# Comparing antibody variants against Psb28

The surface this antibody Fv covers on Psb28, a photosystem II reaction center protein from Prochlorococcus marinus, combines a β-strand, a neighboring helix and the C-terminal stretch. All structures and outcomes here come from computation, not experiment.

Target: MSSSKINPAIQFYEGVDETAIPEIRLTRSKDGKTGQAIFVFQKPDALSEATTGDITGMTLIDDEGALKTREVKARFLNGEPSAIEATYTWKTESDFERFMRFAERYAKKNGLGYSSK

Starting Fv: VH: QVQLVQSGAEVKKPGASVKVSCKASGYEEINASYHWVRQAPGQGLEWMGRIVDFNGEAKYAPRLQDRVTMTRDTSTSTVYMELSSLRSEDTAVYYCARSNMFSNRIEYWGQGTTVTVSS VL: DVVMTQSPLSLPVTLGQPASISCKSSQSLLNVKGVYSLNWFQQRPGQSPRRLIYEASKRSSGVPDRFSGSGSGTDFTLKISRVEAEDVGVYYCMQVLESPLTFGQGTRLEIK

Numbering is sequential along each chain rather than by an antibody scheme. Binder residues are marked heavy-chain or light-chain, and the rest belong to Psb28. The parent sequence is always the best design so far.

## Heavy-chain Asn31→Ser

In CDR-H1, this asparagine rests against Arg25 and Leu26 and hydrogen-bonds to the backbone of Ile24 and Leu26. As a result of the mutation, predicted affinity increases greatly, and serine is carried forward.

Serine keeps everything except the bond to Ile24. The contacts alone don't explain the gain, but a smaller side chain may fit more easily against the strand.

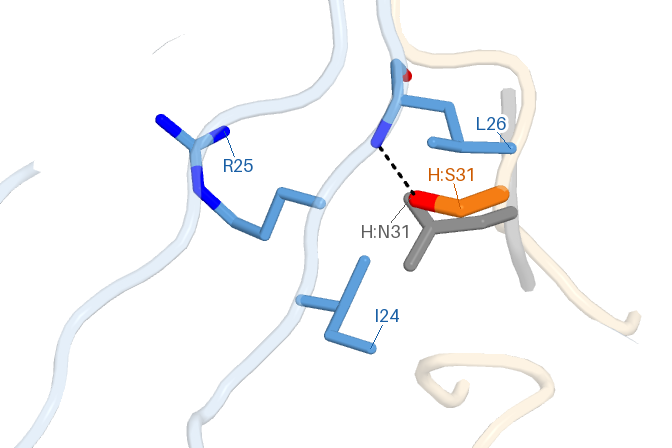
Heavy-chain Asn31→Ser beside Ile24, Arg25 and Leu26, with the old side chain gray, the new one orange and target residues blue. Only one of the repeated predictions is pictured each time, with dashes for its possible hydrogen bonds; the text follows the consensus of the predictions, so the two can differ.

## Light-chain Lys33→Arg

This CDR-L1 lysine touches Ile21 and Asn110 and hydrogen-bonds to the latter. Against the parent sequence, arginine is predicted to leave binding about the same, so lysine stays.

Arginine meets the same residues without that hydrogen bond, suggesting the bond matters little.

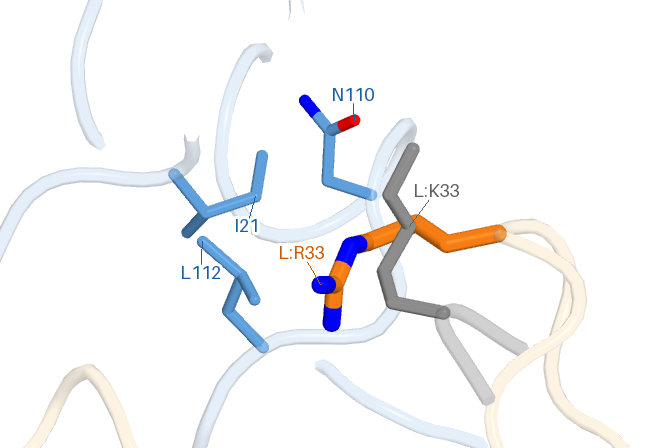
Light-chain Lys33→Arg with Ile21, Asn110 and Leu112.

## Heavy-chain Glu28→Ser, Ile30→Ser, Lys59→Tyr and Arg105→Lys

Heavy-chain Glu28 pairs backbones with Arg28 and touches target Lys30. Heavy-chain Ile30 pairs backbones with Leu26 and nestles among Leu26, Thr27, Arg28, Trp90 and Phe96. Heavy-chain Lys59 grazes Ser116, while heavy-chain Arg105 forms a salt bridge with Glu23.

This variant is predicted to grip the target far less tightly and is dropped. It has no reliably modelled position on Psb28. Removing isoleucine from a hydrophobic patch is a plausible cause, though any of the four mutations could contribute.

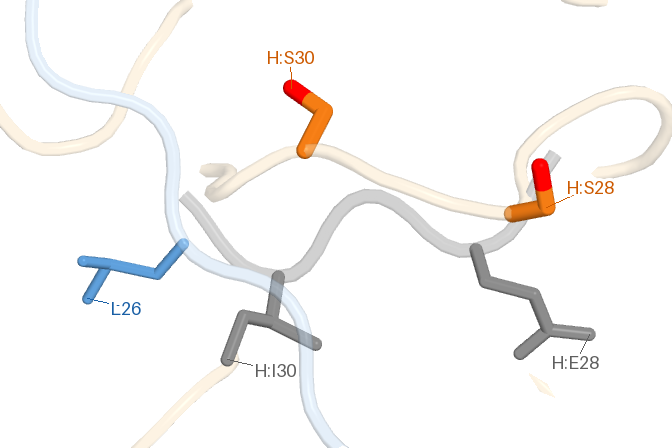
Heavy-chain Ile30→Ser and Glu28→Ser with Leu26, the parent overlaid on the variant.

## Heavy-chain Val52→Leu and Asn104→Asp, light-chain Val96→Asn and Leu97→Tyr

Heavy-chain Val52 leans on Tyr114, heavy-chain Asn104 brushes Gly113, and neither light-chain residue has a consistent target contact. With these mutations, computed affinity increases, and all four enter the parent sequence.

The new leucine still meets Tyr114, and the aspartate settles against Gly113. Light-chain Tyr97 just reaches Lys117, while light-chain Asn96 stays clear of the target. Closer packing around Gly113 and Tyr114 may help, but no single mutation can take the credit.

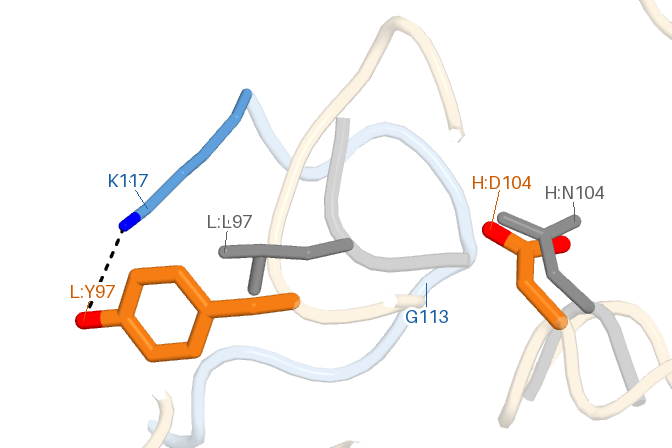
Heavy-chain Asn104→Asp and light-chain Leu97→Tyr with Gly113 and Lys117.

## Heavy-chain Ile30→Leu, light-chain Leu101→Trp

Heavy-chain Ile30 here contacts Leu26, Thr27, Arg28 and Phe96, whereas light-chain Leu101 has no steady target partner. The pair is predicted to make a better binder than the parent sequence, and both are kept.

Heavy-chain Leu30 preserves the backbone bond with Leu26 and lies against Leu26, Arg28 and Trp90. Its different branching may suit this patch. The new tryptophan makes no lasting target contact but could help indirectly by supporting the loops. The gain comes despite a lost salt bridge between light-chain Glu98 and target Lys117.

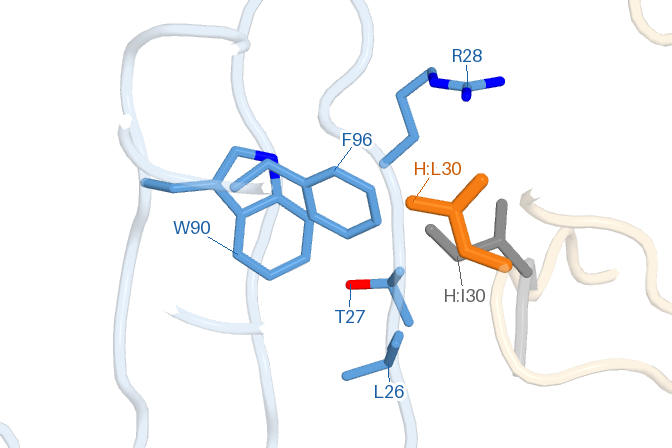
Heavy-chain Ile30→Leu among Leu26, Thr27, Arg28, Trp90 and Phe96.

## Heavy-chain Asp104→His, light-chain Glu98→Ser

The aspartate sits against Gly113, and the glutamate skims Lys117. This form is expected to hold the target less tightly and is set aside.

Histidine adds a hydrogen bond to the Gly113 backbone, and serine has no regular contact. Meanwhile, heavy-chain Met101 loses both its packing and its backbone bond with Tyr114, so the bulkier ring may be disturbing CDR-H3.

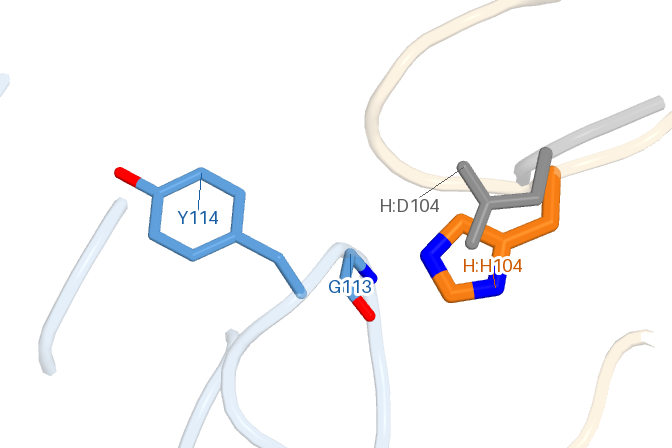
Heavy-chain Asp104→His with Gly113 and Tyr114.

## Heavy-chain Tyr27→Gln and Asp104→His

The tyrosine rests on Thr27 and the aspartate on Gly113. As a result of these mutations, predicted affinity decreases, and neither is retained.

Glutamine hardly reaches Thr27. Histidine again bonds to Gly113, and this time heavy-chain Phe102 loses its packing against Tyr114. Both histidine variants give up a Tyr114 contact, which casts suspicion on histidine, although neither tests it alone.

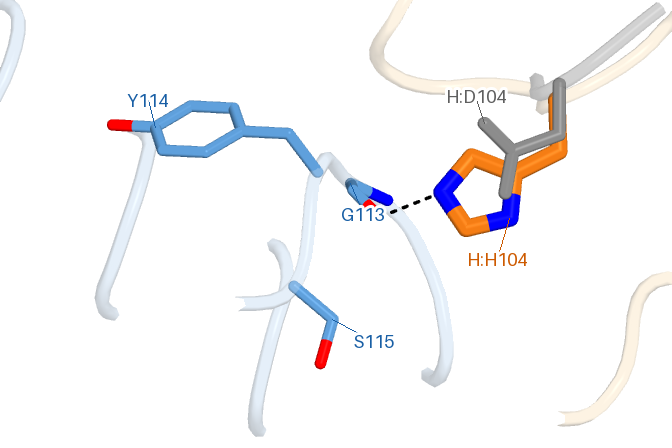
Heavy-chain Asp104→His with Gly113, Tyr114 and Ser115.

## Heavy-chain Phe102→Asn, light-chain Glu98→Tyr

This CDR-H3 phenylalanine sits among Ile24, Leu26, Ala103 and Tyr114 and pairs backbones with Gly113. The glutamate only brushes Lys117. Against the parent sequence, the variant is predicted to be a far poorer binder and is discarded.

No dependable bound arrangement emerges. The likeliest inference is that a small polar amide cannot replace a ring bridging the strand, helix and C-terminal stretch, though the light-chain mutation may also play a part.

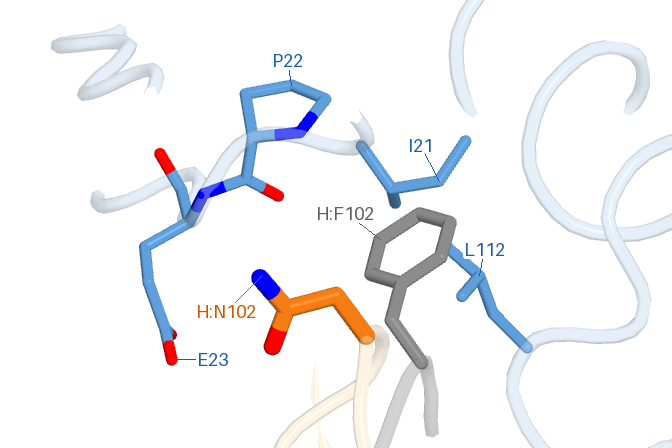
Heavy-chain Phe102→Asn with Ile21, Pro22, Glu23 and Leu112, the parent overlaid on the variant.

## Heavy-chain Glu29→Asp, light-chain Leu30→Ala, Ser99→Thr and Trp101→Phe

The glutamate forms a salt bridge with Arg25. Of the light-chain residues, only the serine touches the target, lightly, at Lys117. This variant is modelled to grip about as tightly, so the parent sequence stands.

Aspartate keeps the salt bridge, threonine still grazes Lys117, and the other two remain out of contact. Either acidic side chain seems adequate opposite Arg25.

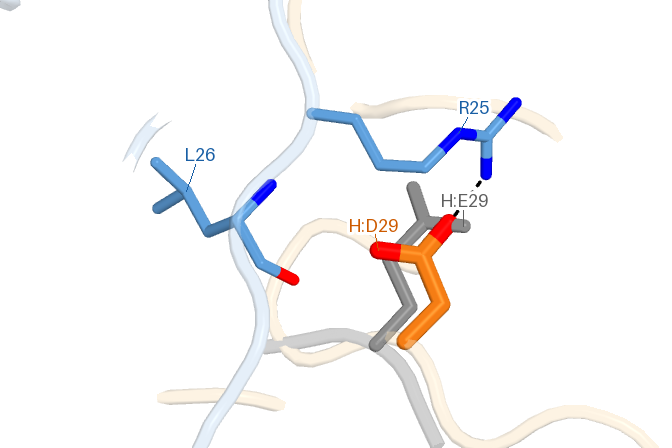
Heavy-chain Glu29→Asp with Arg25 and Leu26.

## Heavy-chain Lys59→Trp, light-chain Tyr97→Asp

In this comparison, the lysine hydrogen-bonds to the backbone of Lys117, while the tyrosine lies against and hydrogen-bonds to that same residue. With both replaced, computed affinity decreases, and the variant is dropped.

Tryptophan merely brushes Tyr114. Aspartate makes a salt bridge and a backbone hydrogen bond with Lys117, but heavy-chain Phe102 loses contact with Tyr114, as does heavy-chain Leu30 with Arg28. A charge pair at the probably mobile terminus may not repay those losses.

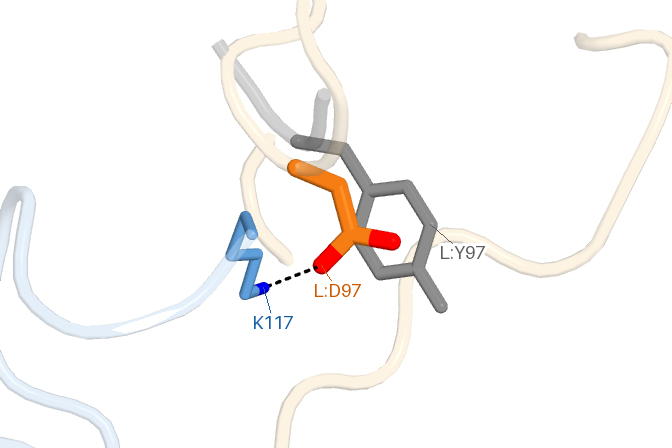
Light-chain Tyr97→Asp with Lys117.

## Heavy-chain Asp53→Val, light-chain Lys33→Arg

The CDR-H2 aspartate has no persistent target contact, and the lysine now touches only Asn110. Together, the mutations are predicted to give a slightly better binder, and both are carried forward.

Arginine spreads across Ile21, Asn110 and Leu112 and bonds to the Asn110 backbone, while valine stays off the target. Since arginine alone makes little difference in the earlier background, the small gain could reflect its new surroundings or an indirect effect of valine.

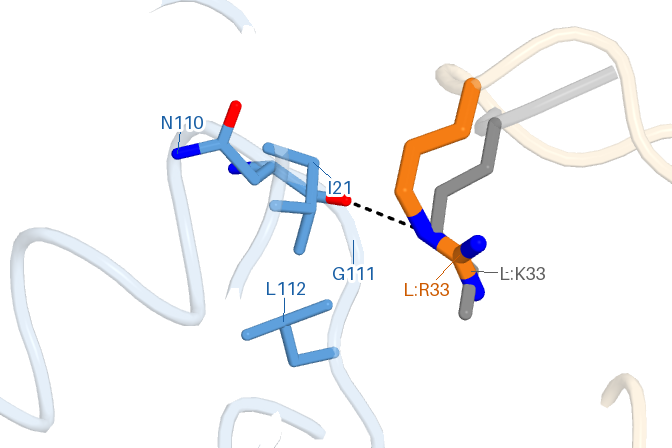
Light-chain Lys33→Arg with Ile21, Asn110, Gly111 and Leu112.

## Light-chain Arg33→Asn

This mutation replaces the arginine lying across Ile21, Asn110 and Leu112. The asparagine form is predicted to hold the target about as tightly, and arginine stays.

Asparagine only skims those residues, while heavy-chain Lys59 and light-chain Asn31 gain hydrogen bonds to the target backbone. Those may compensate, or the arginine contacts may simply be worth little.

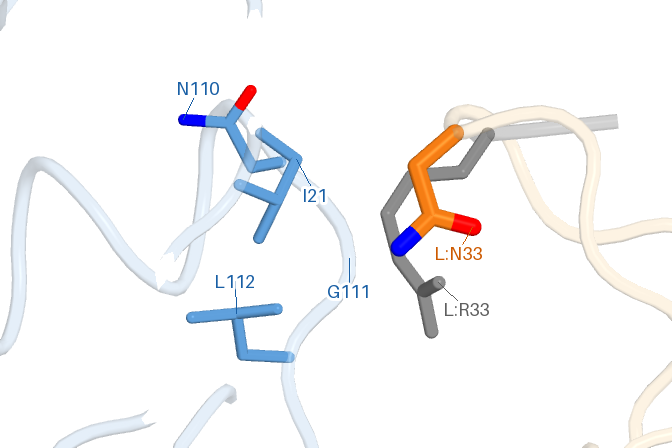
Light-chain Arg33→Asn with Ile21, Asn110, Gly111 and Leu112.

## Heavy-chain Leu30→Ile, Ser31→Asp, Met101→Val and Asp104→Asn

The leucine touches Leu26 and Trp90, the serine touches Arg25 and Leu26, and both bond to the Leu26 backbone. The methionine meets Tyr114 and the aspartate Gly113. As a result of the four mutations, predicted affinity decreases, and none is kept.

Heavy-chain Asp31 gains a salt bridge with Arg25, valine preserves the Tyr114 contacts, and asparagine bonds to Gly113. However, isoleucine lacks the backbone bond with Leu26, and heavy-chain Phe102 slips off Tyr114. Isoleucine makes that bond in earlier designs, so the combination is probably responsible.

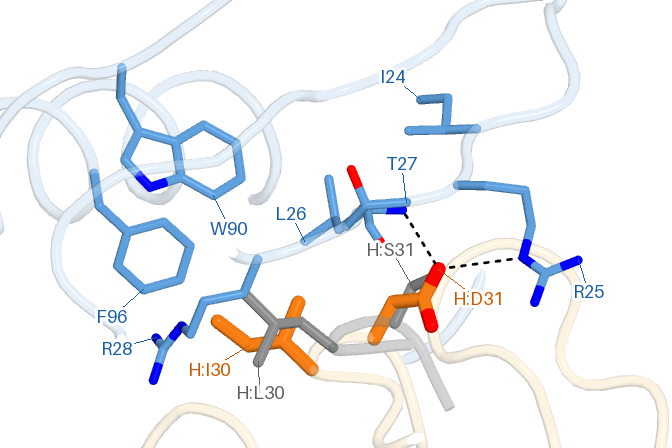
Heavy-chain Leu30→Ile and Ser31→Asp with Ile24 through Arg28, Trp90 and Phe96.

## Heavy-chain Glu28→Asp, Ser31→Asp, Met101→Val and Asp104→Asn

The glutamate has no steady contact in this parent. The serine sits on Arg25 and Leu26, the methionine on Tyr114 and the aspartate on Gly113. Against the parent sequence, this set is predicted to leave a poorer binder and is not adopted.

Heavy-chain Asp28 forms a salt bridge with Arg28, as does heavy-chain Asp31 with Arg25. Yet heavy-chain Glu29 loses its own bridge to Arg25, heavy-chain Leu30 its bond to Leu26, and heavy-chain Leu52 its contact with Tyr114. Both variants with heavy-chain Asp31 lose the same backbone bond, hinting that it crowds the strand, but they also share two CDR-H3 mutations.

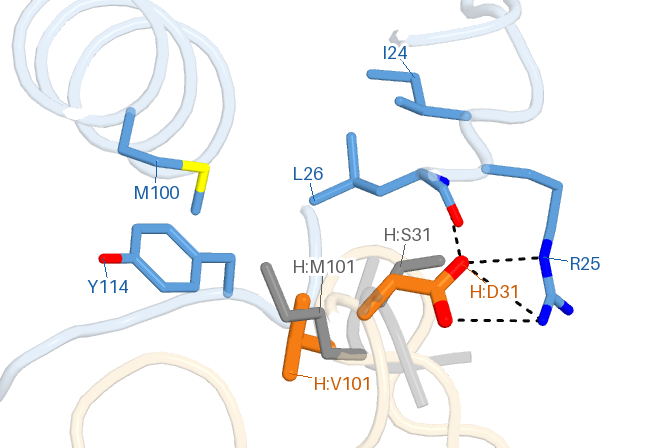
Heavy-chain Ser31→Asp and Met101→Val with Ile24, Arg25, Leu26, Met100 and Tyr114.

## What the predictions favor

The best design is the variant that adds heavy-chain Asp53→Val and light-chain Lys33→Arg. It inherits heavy-chain Ile30→Leu, Asn31→Ser, Val52→Leu and Asn104→Asp, plus light-chain Val96→Asn, Leu97→Tyr and Leu101→Trp. It is predicted to bind far better than the start, with a confidently modelled interface.

Final Fv: VH: QVQLVQSGAEVKKPGASVKVSCKASGYEELSASYHWVRQAPGQGLEWMGRILVFNGEAKYAPRLQDRVTMTRDTSTSTVYMELSSLRSEDTAVYYCARSNMFSDRIEYWGQGTTVTVSS VL: DVVMTQSPLSLPVTLGQPASISCKSSQSLLNVRGVYSLNWFQQRPGQSPRRLIYEASKRSSGVPDRFSGSGSGTDFTLKISRVEAEDVGVYYCMQNYESPWTFGQGTRLEIK

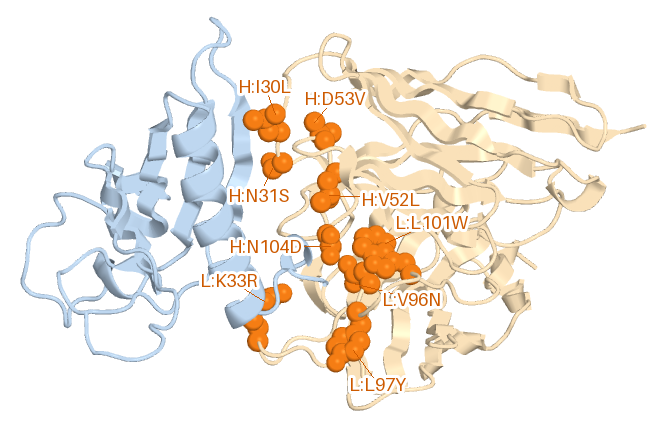
The final complex, with Psb28 pale blue, the binder pale orange and side chains that differ from the start as orange spheres.

The predictions favor an interface carried mainly by the heavy chain. Along the target strand, they prefer an acid at heavy-chain 29 facing Arg25, a hydrophobic residue such as leucine at heavy-chain 30 pairing backbones with Leu26, and a small serine at heavy-chain 31, the only gain traced to a single mutation.

Beside that, they favor an aromatic ring at heavy-chain 102, with nonpolar side chains at heavy-chain 52, 54 and 101 around Tyr114. Heavy-chain Phe54 also covers Phe96 and Met100 on the target helix. Aspartate appears to suit heavy-chain 104, while light-chain 33 tolerates lysine, arginine or asparagine.

The predictions argue against combinations that put small polar residues at heavy-chain 30 or 102, or histidine at heavy-chain 104. They also disfavor extra salt bridges that come at the cost of backbone pairing with Leu26 or packing around Tyr114.